Side-chain recognition between a helical minibinder and a sulfurtransferase

The target was a sulfurtransferase from Cysteiniphilum, or possibly one domain of that protein. Its binding site was a largely nonpolar helical surface bordered by loops and charged side chains.

Target sequence: MVGLPQWLNDKLPTTISYITATTEYFTATLTNGCFCDKEHILNNLDSKSAIVFDARSPARFSAQEPEARDNLNSGHIPQSINMHYASVLDQGCFKSKETLAAMFATYAPNLQQPLIFTCGSGVTACILAAAAKIVGYRNISVYDGSWSEWGNKKLQLPFCQQNHILCDASPK

The binder was a chain of 71 residues that met this site with two helices.

Starting sequence: QSEEELRELRRKLRHEAFSEFNEAIDFLEKLEKNPGENEKELIEYGWKRLNKIAKQVLEEEEEIEEEEEKQ

Structure prediction before any mutation:
Amino acid sequence: MVGLPQWLNDKLPTTISYITATTEYFTATLTNGCFCDKEHILNNLDSKSAIVFDARSPARFSAQEPEARDNLNSGHIPQSINMHYASVLDQGCFKSKETLAAMFATYAPNLQQPLIFTCGSGVTACILAAAAKIVGYRNISVYDGSWSEWGNKKLQLPFCQQNHILCDASPK
Amino acid sequence: QSEEELRELRRKLRHEAFSEFNEAIDFLEKLEKNPGENEKELIEYGWKRLNKIAKQVLEEEEEIEEEEEKQ
Repeated sequence: MVGLPQWLNDKLPTTISYITATTEYFTATLTNGCFCDKEHILNNLDSKSAIVFDARSPARFSAQEPEARDNLNSGHIPQSINMHYASVLDQGCFKSKETLAAMFATYAPNLQQPLIFTCGSGVTACILAAAAKIVGYRNISVYDGSWSEWGNKKLQLPFCQQNHILCDASPK
Repeated sequence: QSEEELRELRRKLRHEAFSEFNEAIDFLEKLEKNPGENEKELIEYGWKRLNKIAKQVLEEEEEIEEEEEKQ
């Protein structure tokens, strides 16, 4: 450990601070993740206690771009709101806290409002969840199954197409 | 690479990304509550880390999508 800092002699302690802060941070916060399953989403359709945000493109959310896999429905979880993950970034960097706050306040003016984030089958929901946490929302979770689970035709879960609120085709 | 292996890889990446974002944001929040002598440098570090995580997430998602297209 001591031998590594030789290249730091001509530079400020910023590099040392970066390494130290990263290590302490990982140790302190490894247990702070919050994920929910499809049963939680099903219950939420009735209770409406959480707002569900979908990080996918508007085209996939609305089913204007059909899912390529035959085993998936095209559309979105009923009552969910489309907020494409790219909308919280500017050239790959998070937008300002002030801008992000304005975006979320449109749907959730109270920071105590429970929020659930989802996407297709990847990790882009975590980008939206991070944006909400930056703003100060306290009750944040990610639906781990995402559209690759919810849209699975075998599960016969309710879904919507377009920006339409009503569920169609497949009852529970 | 089977569909089951890719699903598990995505699940693992979601959990890791969520954890890394939370850690960086918690660091910035702690800094706001207990500011120190190097506050400006540490704030800049925290934001640079957040943006680096976001870029890594997008790169990893793109790689997984490419592997899925080969299926």

Each variant was made from the best design so far, called the reference, and compared with it. Every structure, and every gain, loss or lack of change, was computed rather than measured.

F27L with A54T was computed to be neutral. On the binder's second helix, A54 had rested against target F94, whereas threonine met target L89 and I127 in a shifted pose that lost contacts with target G92 and R69. Position 27, on the first helix, had no steady partner in either form. Gains and losses may have balanced, and the starting design remained the reference.

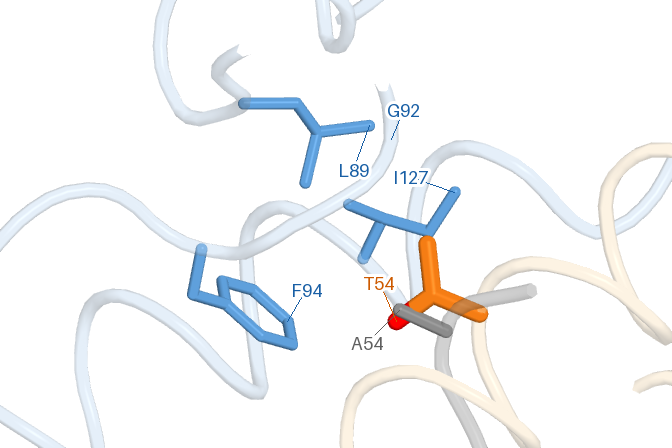
A54T is shown with target L89, G92, F94 and I127, with the old side chain gray, the new one orange and target residues blue. Only one of the repeated predictions is pictured each time, with dashes for its possible hydrogen bonds; the text counts only contacts that most of the models share.

N22I with G46A was favored by the calculation. The pose shifted, but isoleucine on the first helix lay against target K133 as asparagine had, and position 46 on the second helix still made no steady contact. Isoleucine may have better suited the lysine's hydrocarbon stem, and alanine may have steadied the helix, but their effects were not separated. Both were carried into the new reference.

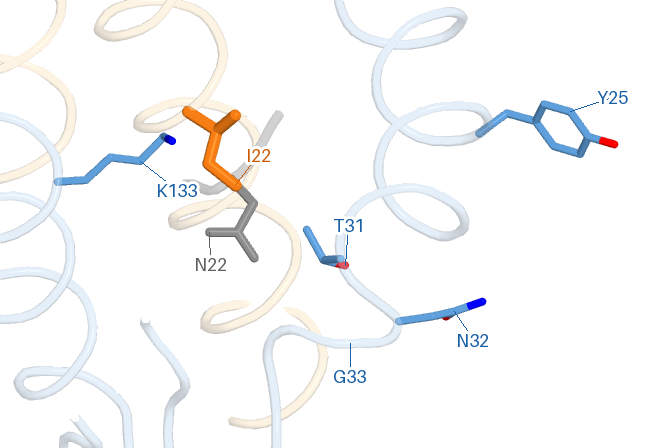
N22I is shown with target Y25, T31, N32, G33 and K133.

The E32L variant was expected to be a much weaker binder. Glutamate on the first helix had formed a salt bridge with target K97, while leucine found no lasting partner. The binder moved, and its F18 lost contact with target C126, suggesting that the charge pair had helped position the helix.

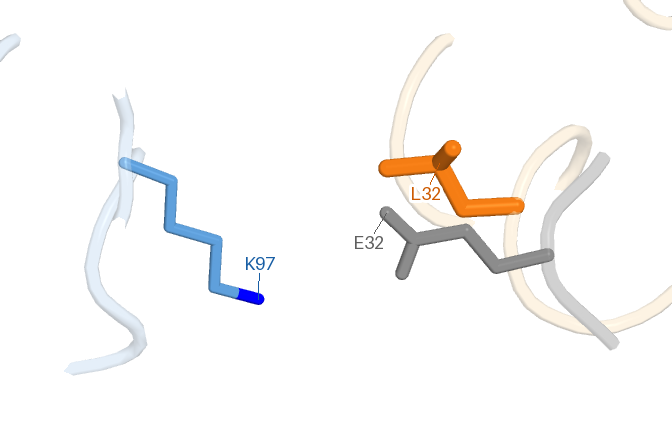
E32L is shown with target K97.

The calculation strongly disfavored N51L with A54V. On the second helix, N51 had touched target C93 and hydrogen-bonded to the backbone of target F94, a residue that binder A54 also contacted. The variant could not be placed reliably. Leucine's side chain cannot form hydrogen bonds and valine needs more room than alanine, so either could have been responsible.

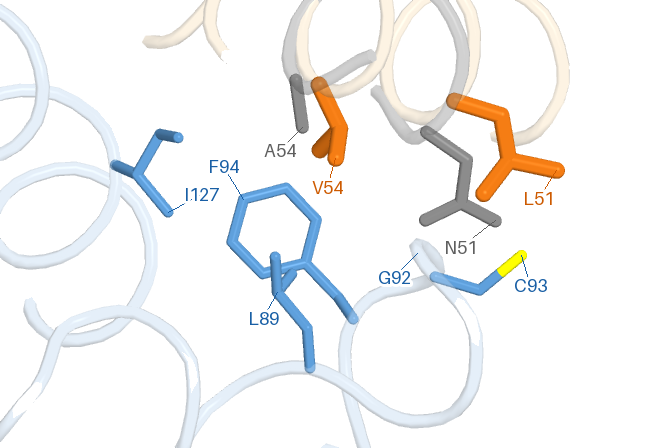
N51L and A54V are laid onto the reference pose beside target L89, G92, C93, F94 and I127.

F21Q was computed to be highly unfavorable. The ring had reached from the first helix into a nonpolar patch formed by target F94, C126, I127 and A130. Glutamine retained only A130, and in the altered pose binder R14 lost its hydrogen bond to the backbone of target D144. A smaller, polar side chain apparently could not fill the patch.

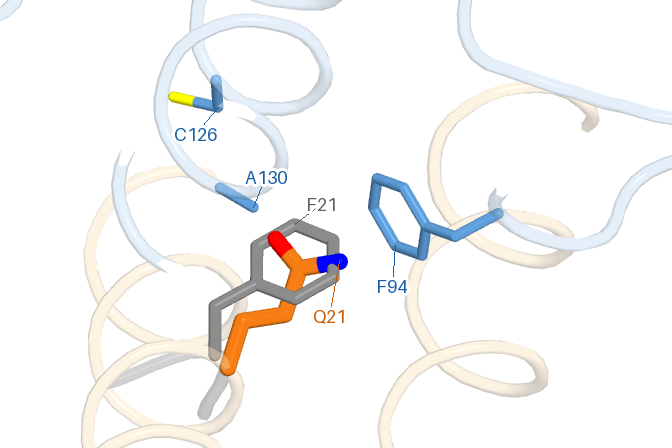
F21Q is shown with target F94, C126 and A130, the old binder laid onto the new pose.

N51G was strongly disfavored by the calculation. Glycine removed the side chain that had engaged target C93 and the F94 backbone, and no dependable pose emerged. This pointed to a role for the asparagine amide, although glycine may also have loosened the helix.

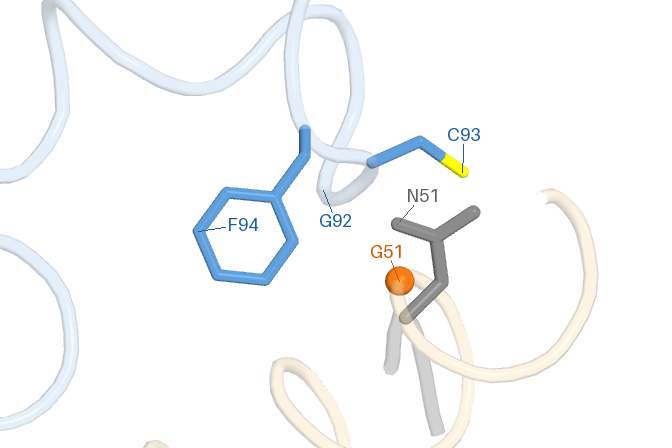
N51G is laid onto the reference pose beside target G92, C93 and F94.

F18Y made little computed difference and was not kept. Either ring at this first-helix position lay against target C34, F35, C126 and A129. The added hydroxyl seemed to be accommodated without gaining a partner.

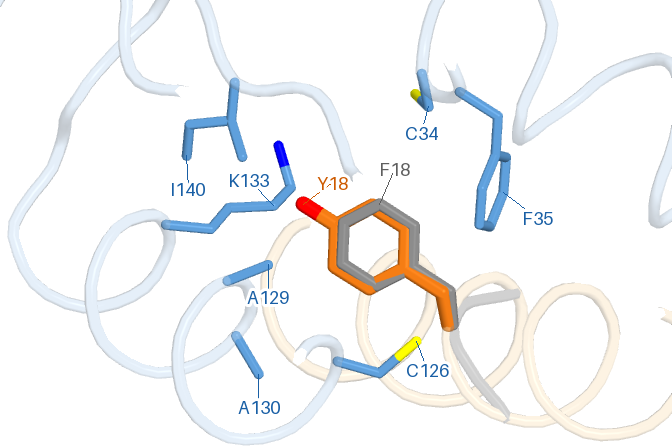
F18Y is shown among target residues including C34, F35, C126 and A129.

Combining R14K with L50F was expected to give a far weaker binder. On the first helix, R14 had lain along target F35, G122, V123 and C126 and held target D144 by a salt bridge and a backbone hydrogen bond. On the second, L50 had contacted target F94 and I134. The variant's placement was uncertain. Lysine keeps the charge but lacks arginine's broad hydrogen-bonding group, and phenylalanine is bulkier than leucine, so both were plausible causes.

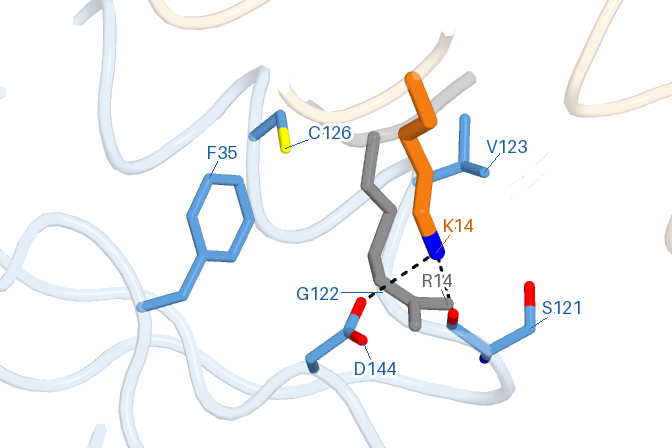
R14K is shown with target F35, S121, G122, V123, C126 and D144.

The calculation was essentially indifferent to E3Q, and the reference stood. Near the start of the first helix, glutamate had only grazed target R69, and glutamine made no steady contact. So marginal an interaction probably contributed little.

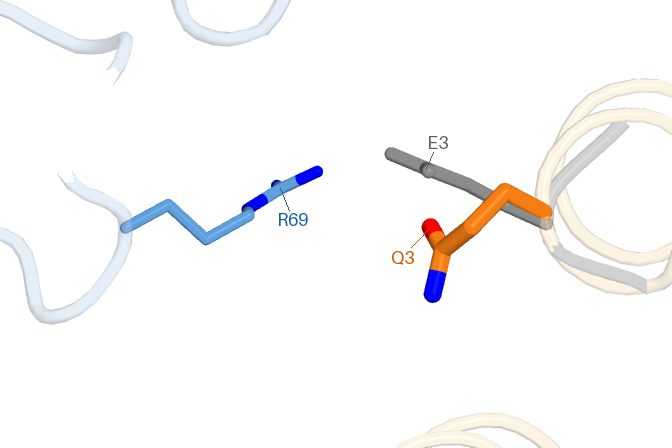
E3Q is shown with target R69, the old binder laid onto the new pose.

E32H was computed to be unfavorable. The salt bridge to target K97 disappeared, as it had with leucine. Binder K30 and L42 gained contacts with target Y25 and Y18, respectively, but these apparently did not make up for the missing negative charge.

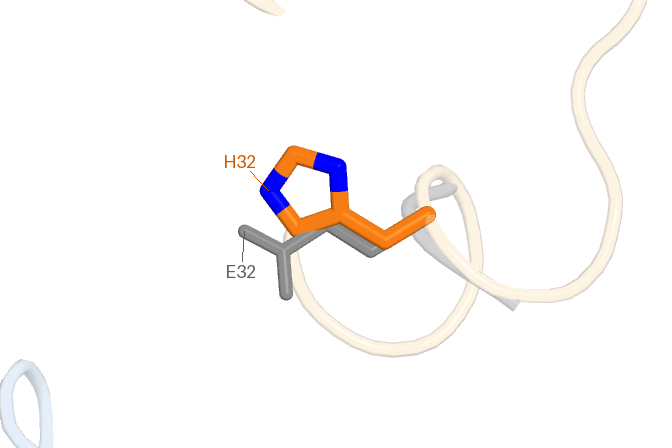
E32H is shown with the old binder laid onto the new pose and no target residue near enough to draw.

With L50G, the design was expected to be a much weaker binder. Glycine left no side chain to cover target F94 and I134, and the complex had no well-defined arrangement. Lost nonpolar packing and a more flexible helix were both reasonable explanations.

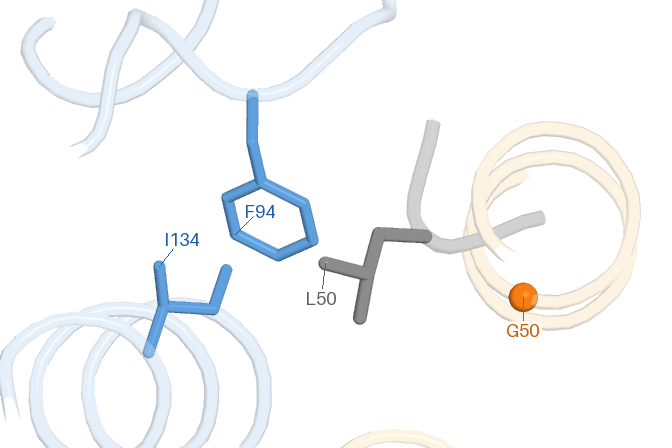
L50G is shown with target F94 and I134.

E23T with E32Y was heavily disfavored by the calculation. On the first helix, E23 had only brushed target T23, whereas E32 had paired with target K97. No trustworthy pose was obtained. The earlier substitutions at position 32 made its lost charge the likelier cause, though E23T was not tested alone.

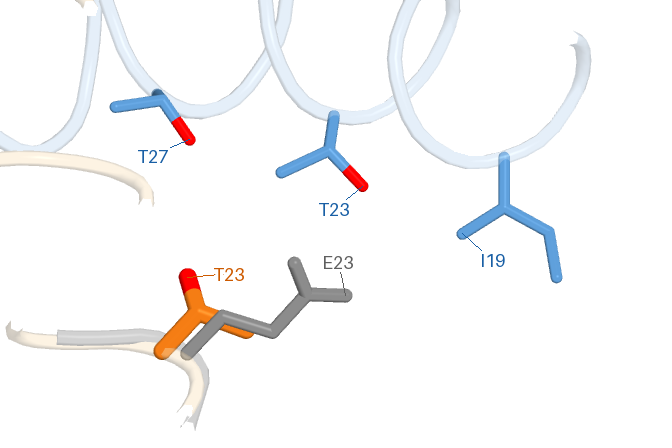
E23T is laid onto the reference pose beside target I19, T23 and T27.

The calculation disfavored W47H. Tryptophan on the second helix had reached target I134, but the smaller, more polar histidine held no steady contact. New contacts from binder S19 to target L30 and from binder E23 to target F26 did not appear to compensate.

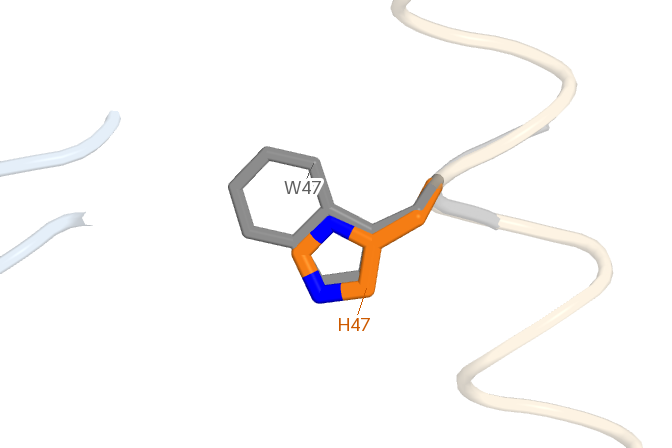
W47H is shown with the old binder laid onto the new pose and no target residue within drawing range.

W47Y with L50F was computed to be very unfavorable. Both original side chains had leaned on target I134, and L50 also on target F94. The variant could not be positioned with confidence. Both variants containing L50F had now fared poorly, hinting that a ring fitted badly there, but each carried another substitution.

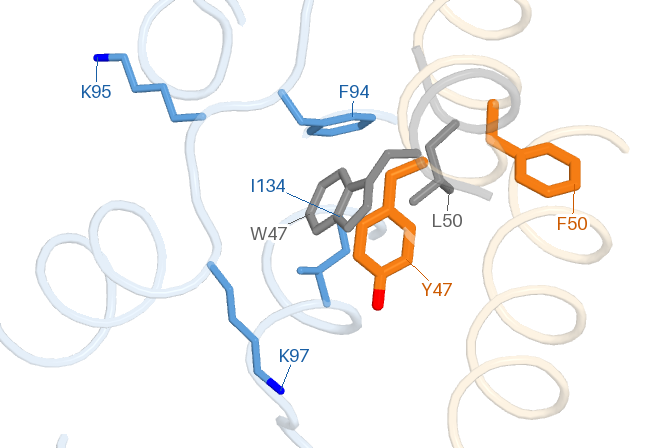
W47Y and L50F are laid onto the reference pose beside target F94, K95, K97 and I134.

L13I with D26E was neither favored nor disfavored, and neither was retained. On the first helix, isoleucine preserved leucine's contact with target V123. Binder position 26 exchanged a salt bridge with target K133 for packing against target F26, suggesting that this charge pair was replaceable.

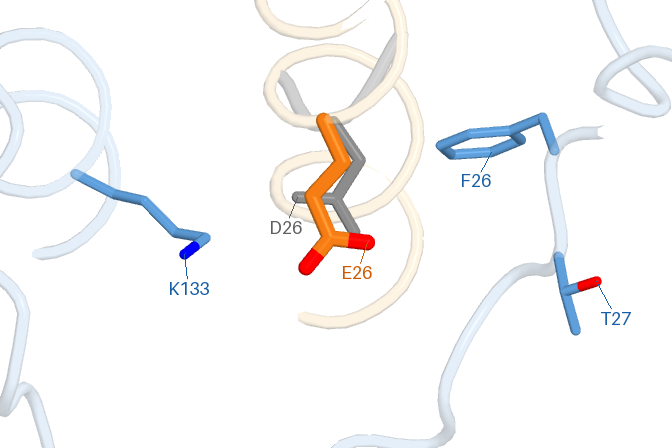
D26E is shown with target F26, T27 and K133, the old binder laid onto the new pose.

The L50Q variant was expected to be a far weaker binder. It put a polar amide where leucine had met target F94 and I134, and it yielded no reliable pose. Since glutamine suits helices well, the result suggested that this position needed nonpolar packing as well as a stable backbone.

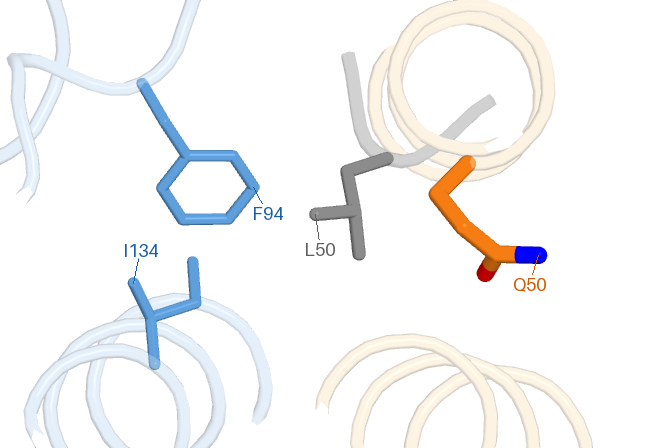
L50Q is laid onto the reference pose beside target F94 and I134.

E29T with N51L was strongly disfavored by the calculation. E29, on the first helix, had made only glancing contact with target K133, while N51 had hydrogen-bonded to the target's F94 backbone. The variant's pose was unresolved. Loss of that bond would fit every replacement of N51, although a cost from threonine could not be excluded.

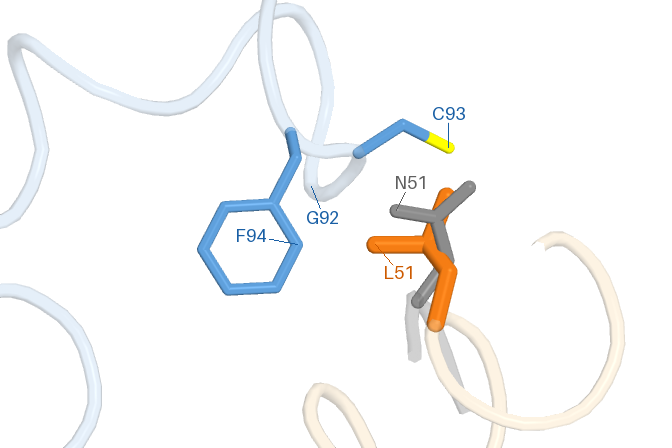
N51L is laid onto the reference pose beside target G92, C93 and F94.

F18M was computed to be favorable and was carried forward. Methionine kept the contacts with target F35, C126 and A129, gave up C34 and reached V142 on a target strand. Elsewhere, binder V57 lost contact with target I127. A flexible nonpolar chain may have followed this pocket's shape better than the rigid ring of phenylalanine or tyrosine.

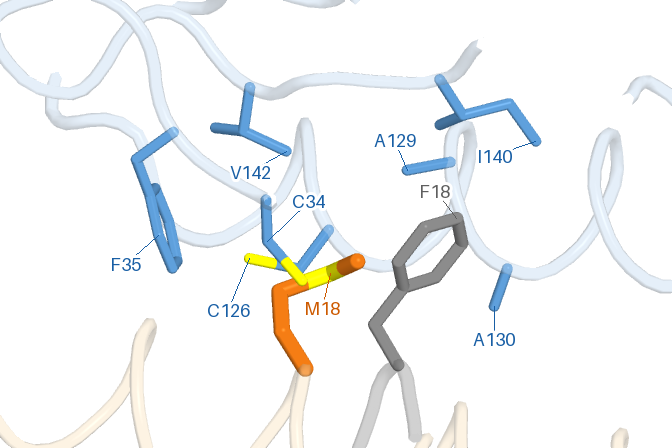
F18M is shown among target residues including C34, F35, C126, A129 and V142.

The best design overall carried F18M, N22I and G46A. Its interface was modelled with confidence, and it was expected to be a stronger binder than the starting design.

Final sequence: QSEEELRELRRKLRHEAMSEFIEAIDFLEKLEKNPGENEKELIEYAWKRLNKIAKQVLEEEEEIEEEEEKQ

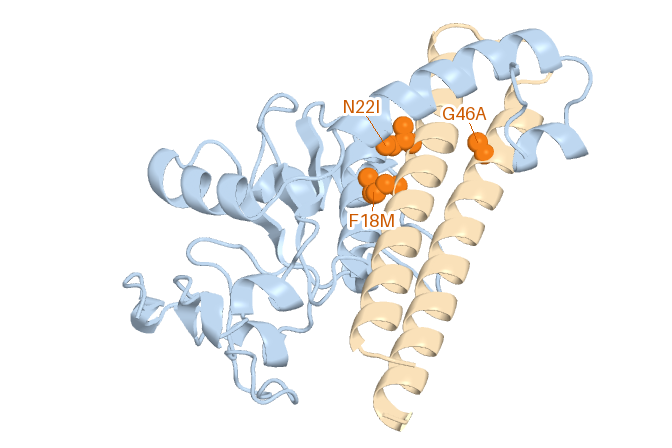
The whole final complex is shown with the target pale blue, the binder pale orange and the side chains that differ from the start as orange spheres.

Against this target, the predictions favored a nonpolar core flanked by specific polar contacts. On the binder's first helix, that meant phenylalanine at 21 for the patch around target F94 and I127, and methionine in preference to a ring at 18. Isoleucine at 22 was favored jointly with alanine at 46. On the second helix, the preferences were tryptophan at 47 and leucine at 50 against target I134, and asparagine at 51 for the target's F94 backbone. Arginine at 14, facing target D144, seemed worth keeping, although it was never changed alone. Glutamate at 32 was preferred to every replacement tried, even though its bridge to target K97 did not appear in the final interface. Binder positions 3, 13 and 26 tolerated conservative substitutions. The predictions argued against making positions 21, 47 or 50 smaller or more polar, removing the charge at 32, or giving up the amide at 51.